# Side-chain changes in a minibinder against UPF0102 protein EV139_2081

The target is the UPF0102 protein EV139_2081 from Micrococcales: MNRAPESPTPRRGATAHQAHEHEHENRTLGARGEAIAADYLAKRGCRVLARNWHSAYGELDLVVCDGDTLVAVEVKTRAGAGYGDPLTAITARKVARLRRLLFEWSRTNRARGARLRIDAIGITIRPGQEPLLDHLRGVS

The starting design is a 63-residue minibinder: QTLQQAFKDLIEDLLYFLQYFKKEFNTSSEESREKFKKEIKEIIEVFYEELEKLLKKYEKENQ

A model of the two together, with the target as the first chain:
């Protein structure tokens, strides 16, 4: 009875640049969470108008229209059981900054006159399982 | 973006906020008015912070 030599198990990189890989994984995690949130909103009948929009004064993760309402959606993403609820850190000042940025977006994109709203979506990504999603409509 | 354009944009956005607020206030309930007062205070502070940044840039460019 002859067995072939055991094939070596493919190795992921085990080099000294793990800190660089963690930074890349964090950026990828946020992009995955944003994509999950955008897909969720589209399935609920929203139209995604902008993603990762930047201005001199800050950023908007998602801008969507929900019927006649223009909505800025803040997306918070974490992996596994993480630390705490991803949505517990959204303060009144953060909401005000998001609203201010949405005023700017509406000017530069000719969306004046629309009703405005700020939403938050928390995404928990679990390997081998469907993501958990918590959507807080109208956080202010 | 020039400083002149940045001041113009800030003023335009502030005017839009005031028009938006007037509309919301005219249709608000008593419960909504208290929520509005808090939200207005926070966003006015955001506009003030932005104005302070622009004034600092103006002073540096005119020294």
């Amino acid at each position: 009875m002859n067995r072939a030599p055991e094939s070596p198990t493919p190795r992921r990189g085990a080099t000294a640049h793990q800190a660089h890989e963690h930074e890349h994984e964090n950026r990828t995690l946020g992009a995955r969470g944003e994509a999950i949130a955008a897909d969720y909103l589209a399935k609920r009948g929203c139209r995604v108008l902008a993603r990762n929009w930047h201005s001199a004064y800050g950023e908007l993760d998602l801008v969507v229209c929900d019927g006649d309402t223009l909505v800025a959606v803040e997306v918070k993403t974490r992996a596994g059981a993480g630390y705490g609820d991803p949505l517990t850190a959204i303060t009144a000042r953060k909401v005000a900054r998001l609203r201010r940025l949405l005023f700017e977006w509406s000017r530069t994109n000719r969306a004046r006159g629309a009703r405005l709203r700020i939403d938050a979506i928390g995404i928990t990504i679990r390997p081998g399982q469907e993501p958990l999603l918590d959507h807080l409509r109208g956080v202010s | 973006q020039t400083l002149q354009q940045a001041f113009k944009d800030l003023i335009e956005d502030l005017l839009y906020f005031l028009q938006y607020f007037k509309k919301e206030f005219n249709t608000s309930s008593e419960e909504s008015r208290e929520k509005f007062k808090k939200e207005i205070k926070e966003i006015i502070e955001v506009f003030y912070e932005e104005l302070e940044k622009l004034l600092k840039k103006y002073e540096k460019e005119n020294q």

The site centres on a target helix rich in arginine (R93, R97, R99, R100 and R107) that also carries F103. Target Y57, R112, L116 and S140 border it, and the binder approaches with two helices. Every structure and every verdict on binding here is predicted from a modelled interface rather than measured. Each mutant is made from and compared with the running best, initially the starting design.

## 1. D13E+Y16S

In binder helix 1, D13 forms salt bridges with target R100, R107 and R112, while Y16 rests against target F103 and R112. The pair of changes is predicted to be strongly deleterious. No reliable pose emerges. A longer acid may fit poorly and serine gives up the ring's packing, but these effects cannot be separated.

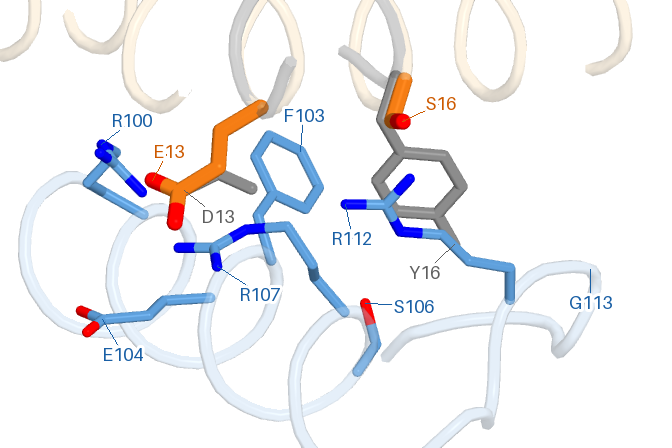
D13E+Y16S overlaid on the earlier pose near target R100, F103, R107 and R112, with old side chains gray, new ones orange and target residues blue. The close-ups each come from a single predicted structure, whose polar contacts are dashed; the discussion ignores those that don't recur across predictions.

## 2. V46Y

Binder V46, in helix 2, sits against target A96, R97 and R100. With tyrosine, predicted affinity is much lower. The binder cannot be placed with confidence, plausibly because the ring is too large for a space that accommodates valine.

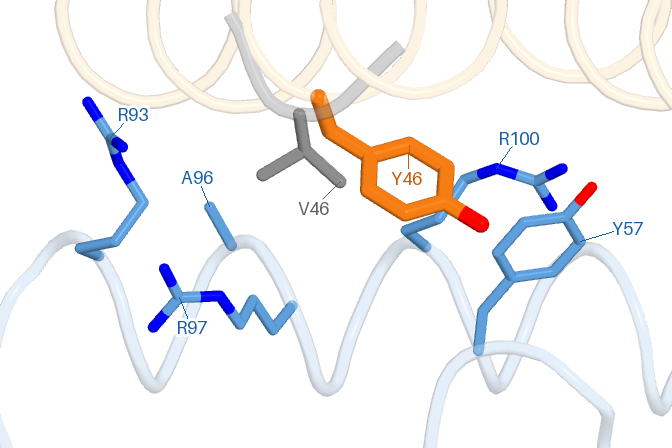
V46Y overlaid on the earlier pose beside target A96, R97 and R100.

## 3. E50N

Binder E50, in helix 2, touches target Y57 and pairs with target R100. Asparagine is expected to hurt severely. The pose becomes uncertain; the lost charge, the shorter reach or both could be responsible.

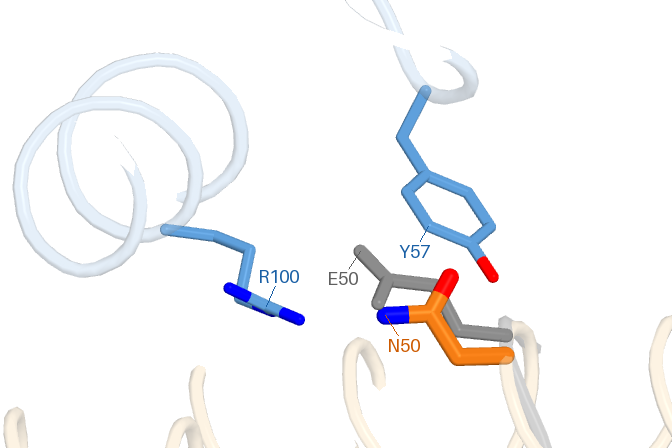
E50N superimposed on the earlier pose with target Y57 and R100.

## 4. E45Q

Binder E45, in helix 2, forms a salt bridge with target R93. The change is predicted to be neutral and is not retained. Glutamine still lies against R93, suggesting that this ion pair is dispensable.

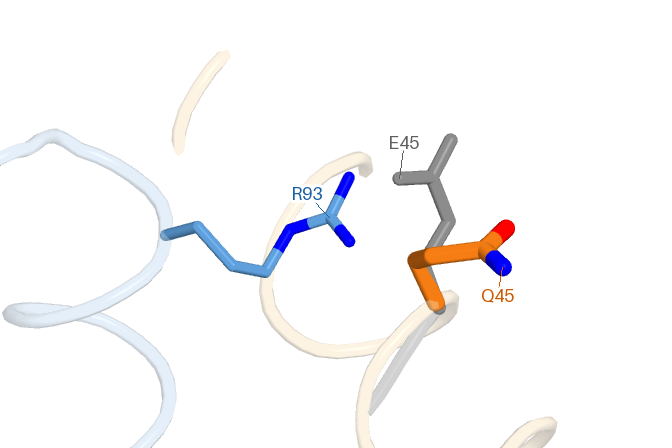
E45Q beside target R93.

## 5. Y16L

The ring of binder Y16 contacts target F103 and R112. Predicted affinity is lower with leucine. L16 keeps only F103, and binder D9 and E12 lose their hold on target R107. New packing by binder F17 and Y20 apparently fails to compensate.

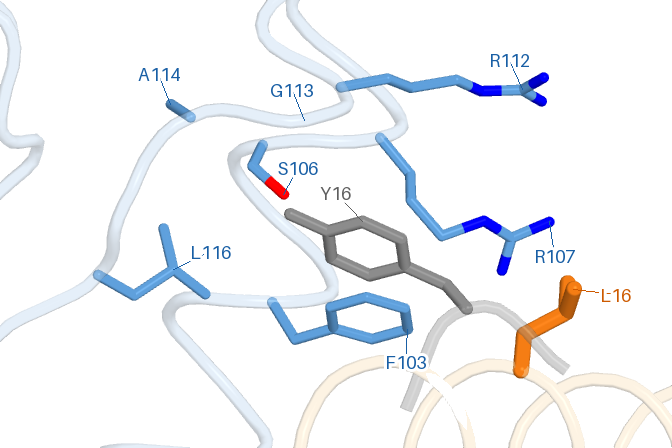
Y16L among target F103, R107 and R112.

## 6. Y20E+E39I

Binder Y20, in helix 1, lies against target L116 and hydrogen-bonds to its backbone. Binder E39, in helix 2, pairs with target R99 and touches target S140. Together the changes are predicted to be highly deleterious. No dependable pose results. Losing the tyrosine's hold on the strand is a possible cause, although neither change is isolated.

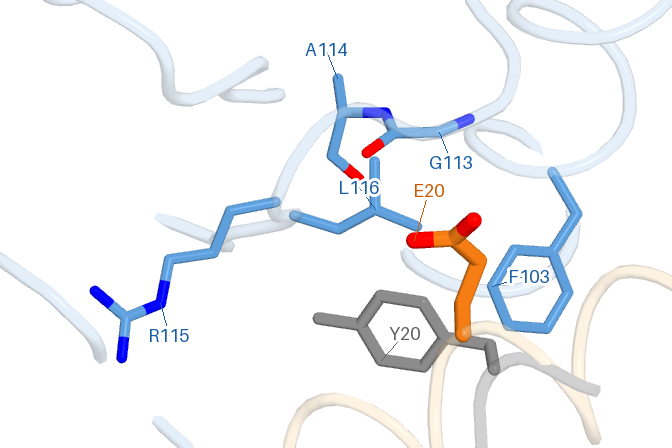
Y20E overlaid on the earlier pose near target F103, R115 and L116.

## 7. E45R

Binder E45 offers a negative charge to target R93. Reversing it is expected to hurt. The new arginine sits close to R93, and since uncharged glutamine is tolerated, repulsion is a likelier cause than the missing salt bridge.

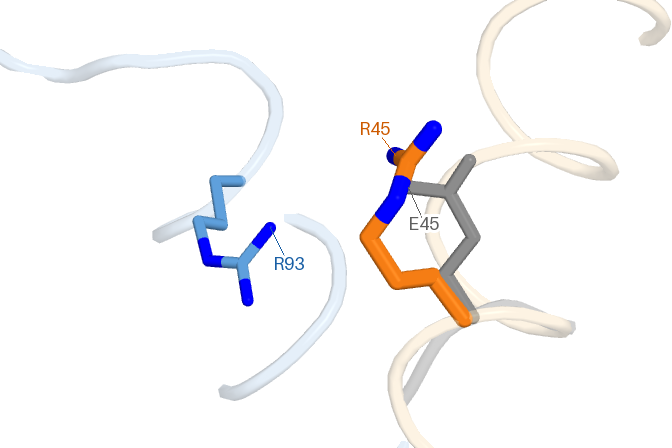
E45R beside target R93.

## 8. E50D

Binder E50 lies against target Y57 and R100, forming a salt bridge with the latter. Predicted affinity is higher with aspartate, and this mutant becomes the running best. D50 keeps Y57 and pairs with both target R97 and R100. Binder Y16 and K53 also gain hydrogen bonds to the target backbone at G113 and A56, respectively. Because the similarly sized asparagine fares badly, charge probably matters here, with the shorter acid placing it better.

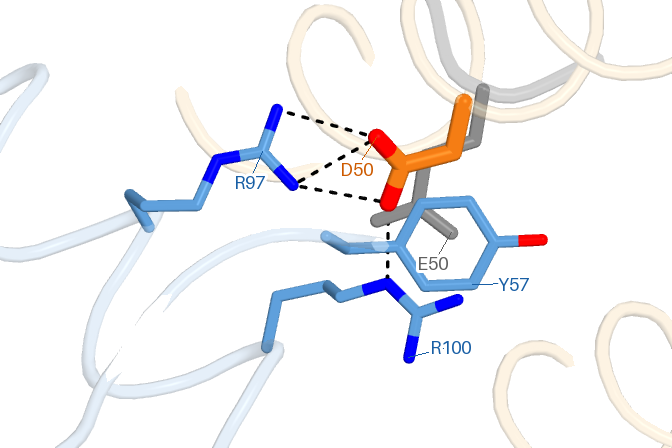
E50D with target Y57, R97 and R100.

## 9. E39Q

Binder E39 pairs with target R99 and rests on target S140. The amide is predicted to be neutral, leaving the running best unchanged. Q39 hydrogen-bonds to the S140 backbone and binder F21 reaches R99, which may offset the lost salt bridge.

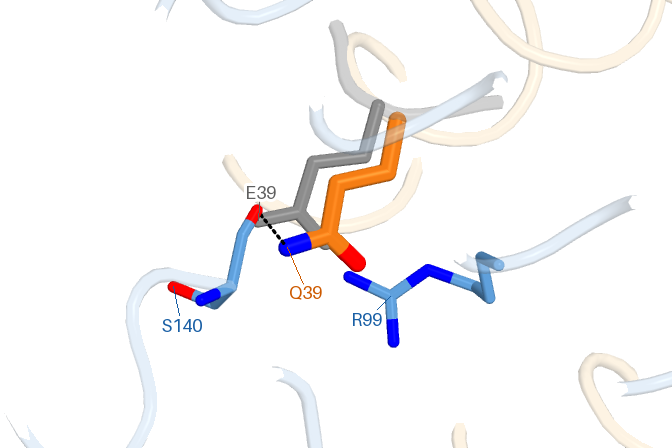
E39Q with target R99 and S140.

## 10. E39Q+I43T

Binder E39 contacts target R99 and S140, while I43, a turn further along helix 2, lies against target R99, R100 and F103. The combination is predicted to be beneficial, and both changes join E50D in the running best. Binder Q39, T43 and F21 all meet R99, with T43 hydrogen-bonding to it. Elsewhere, target R112 switches its salt bridge from binder D13 to E12, and binder E42 releases target A92 and R93. As E39Q alone is neutral, the gain likely comes from threonine's hydroxyl, at least alongside Q39.

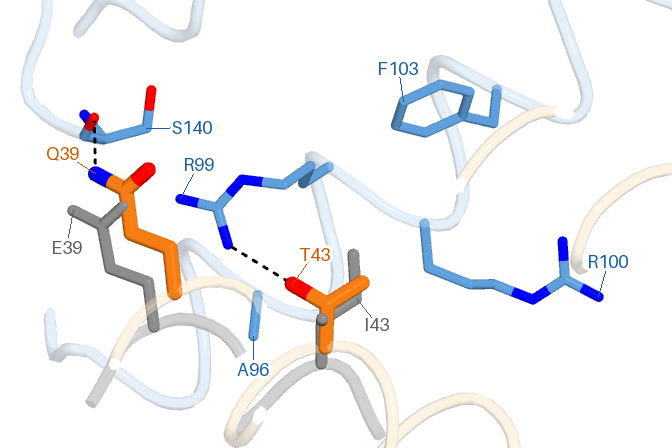
E39Q+I43T near target R99, R100, F103 and S140.

## 11. D9G+Y16L

Binder D9, in helix 1, pairs with target R107, and Y16 now touches target F103, S106 and R112. This mutant is predicted to be deleterious. G9 hydrogen-bonds to R107 through its backbone, L16 lies on R107 and R112, and binder E12 moves its salt bridge from R112 to R107. Reduced packing on F103 may contribute, as may glycine's low helix propensity.

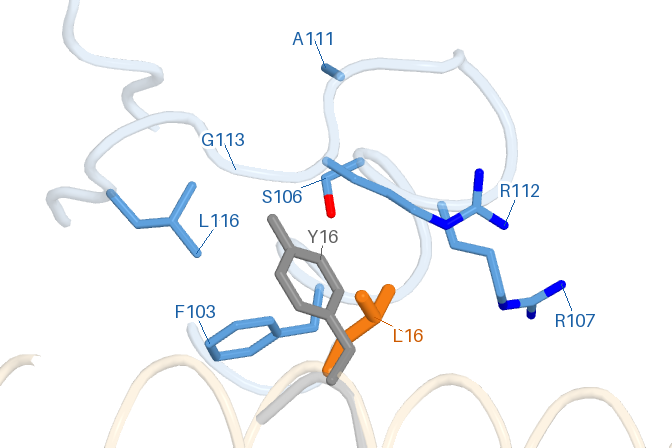
Y16L among target F103, S106, R107 and R112.

## 12. L10F+K35Q

Binder L10, in helix 1, only grazes target R100, as K35 in helix 2 does target S140. Predicted affinity is essentially unchanged, and neither change is kept. F10 brushes target Y57 and R100, and Q35 remains marginal at S140, so both positions seem peripheral.

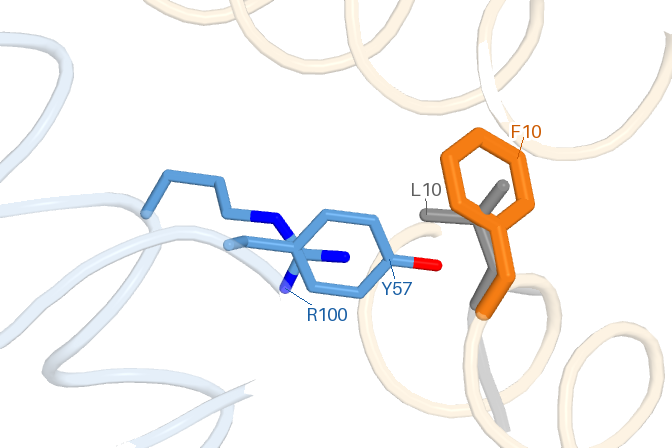
L10F near target Y57 and R100.

## 13. D9G

Binder D9 lies against target R107 in a salt bridge. Glycine alone is predicted to be neutral and is not adopted. G9 scarcely reaches R107, but binder E12 leaves target R112 to pair with it, perhaps covering the loss. This implicates Y16L, alone or in combination, in the outcome of mutant 11.

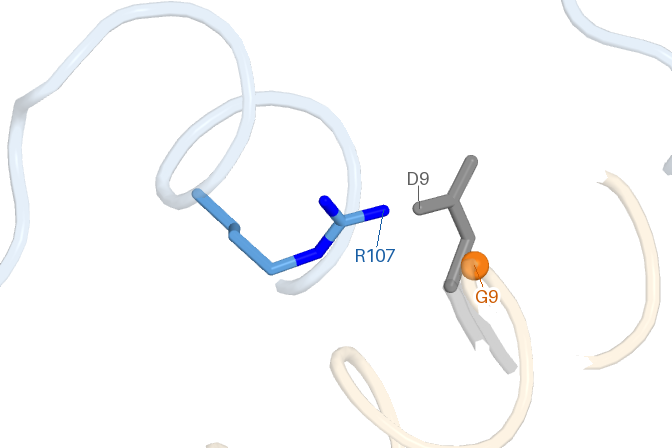
D9G beside target R107.

## 14. D9G+K23R

Binder D9 pairs with target R107, whereas K23, further along helix 1, has no lasting target contact. The changes are expected neither to help nor to hurt, and the running best stands. Binder E12 again takes up R107, and R23 finds no steady partner, so it appears to add nothing.

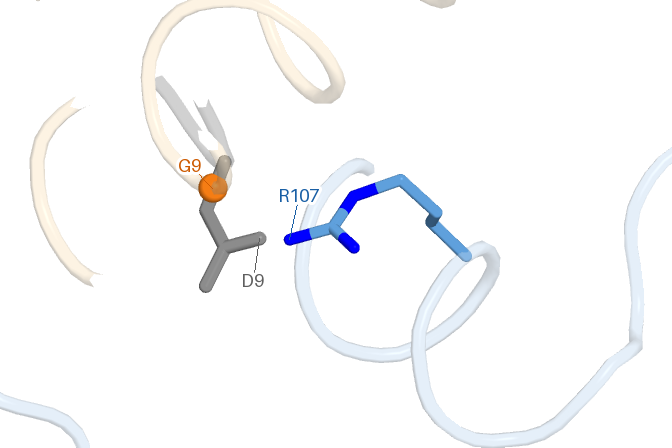
The D9G change of this mutant with target R107.

## 15. A6M+Y16L

Binder A6, early in helix 1, makes no persistent contact, while Y16 meets target F103, S106 and R112. Predicted affinity is about the same, and the mutant is not carried forward. M6 lightly brushes target A56 and Y57, and L16 rests on target R107 and R112. Methionine may offset the cost seen with leucine earlier, but its faint contacts do not explain how.

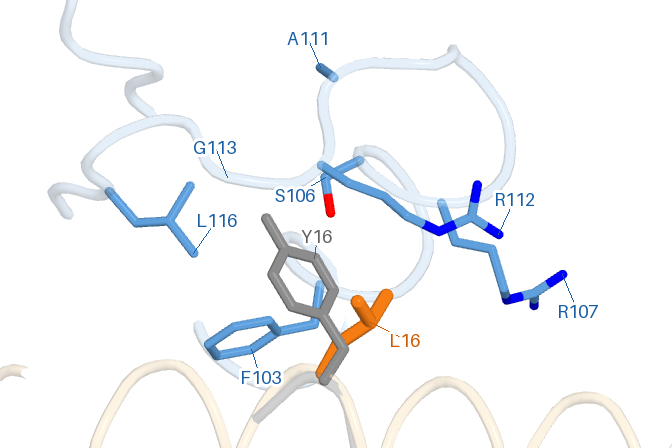
Y16L shown with target F103, S106, R107 and R112.

## 16. D13Q

Binder D13 bridges target R100 and R107, despite lying near the like-charged target E104. Glutamine is predicted to be strongly deleterious. Q13 makes only a hydrogen bond to R100, and binder D9 and E12 lose their packing against R107. Attraction to the arginines seems to far outweigh any repulsion from E104.

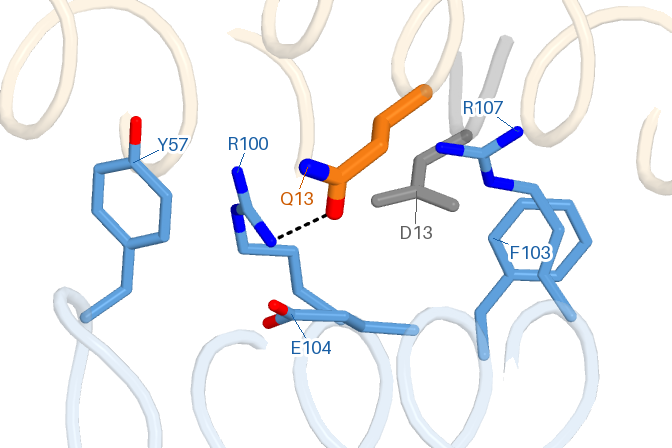
D13Q among target R100, E104 and R107.

## 17. E12F+D13N

Binder E12 touches target R107 and pairs with target R112, while D13 pairs with target R100 and R107. Predicted affinity is far lower. Both new side chains meet target F103 and F12 still touches R107, but their salt bridges are gone. By analogy with D13Q, losing the charge at position 13 could suffice, though E12F may contribute.

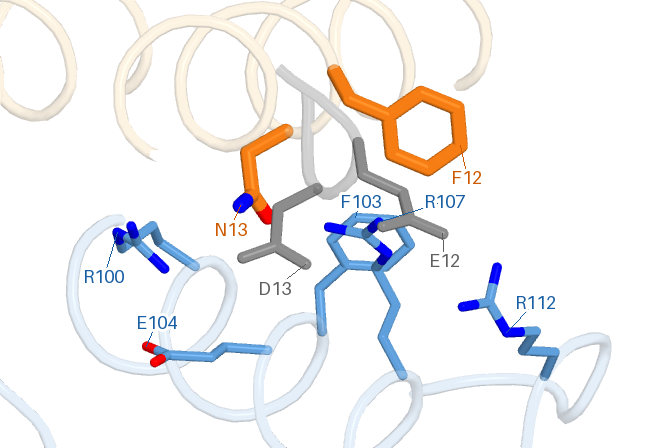
E12F+D13N among target R100, F103, R107 and R112.

## What the target wants from a binder

The best design overall is E39Q+I43T+E50D, which has a confidently modelled interface and higher predicted affinity than the start: QTLQQAFKDLIEDLLYFLQYFKKEFNTSSEESREKFKKQIKETIEVFYEDLEKLLKKYEKENQ

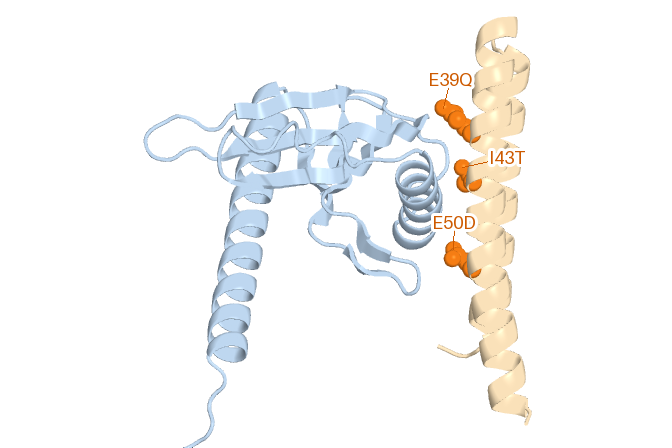
The final complex, with the target pale blue, the binder pale orange and the E39Q+I43T+E50D side chains as orange spheres.

The predictions favor short acids placed among the target's arginines: binder D13 between target R100 and R107, and binder D50 between target R97 and R100. They also favor a small hydrogen-bonding residue, binder T43 alongside Q39, at target R99, and the compact V46 against target A96. Binder aromatics Y16, F17, Y20 and F21 cover target F103, with Y20 also reaching the target backbone at L116. Tyrosine is the safest modelled choice at 16 and 20, although Y20 is changed only in a pair, and F17 and F21 are untested.

Binder positions 9, 10, 23, 35 and 39 tolerate the changes seen in the neutral mutants, and 45 accepts glutamine. The predictions disfavor removing the charge at 13 or 50, placing a bulky ring at 46, and setting a positive charge at 45 opposite target R93.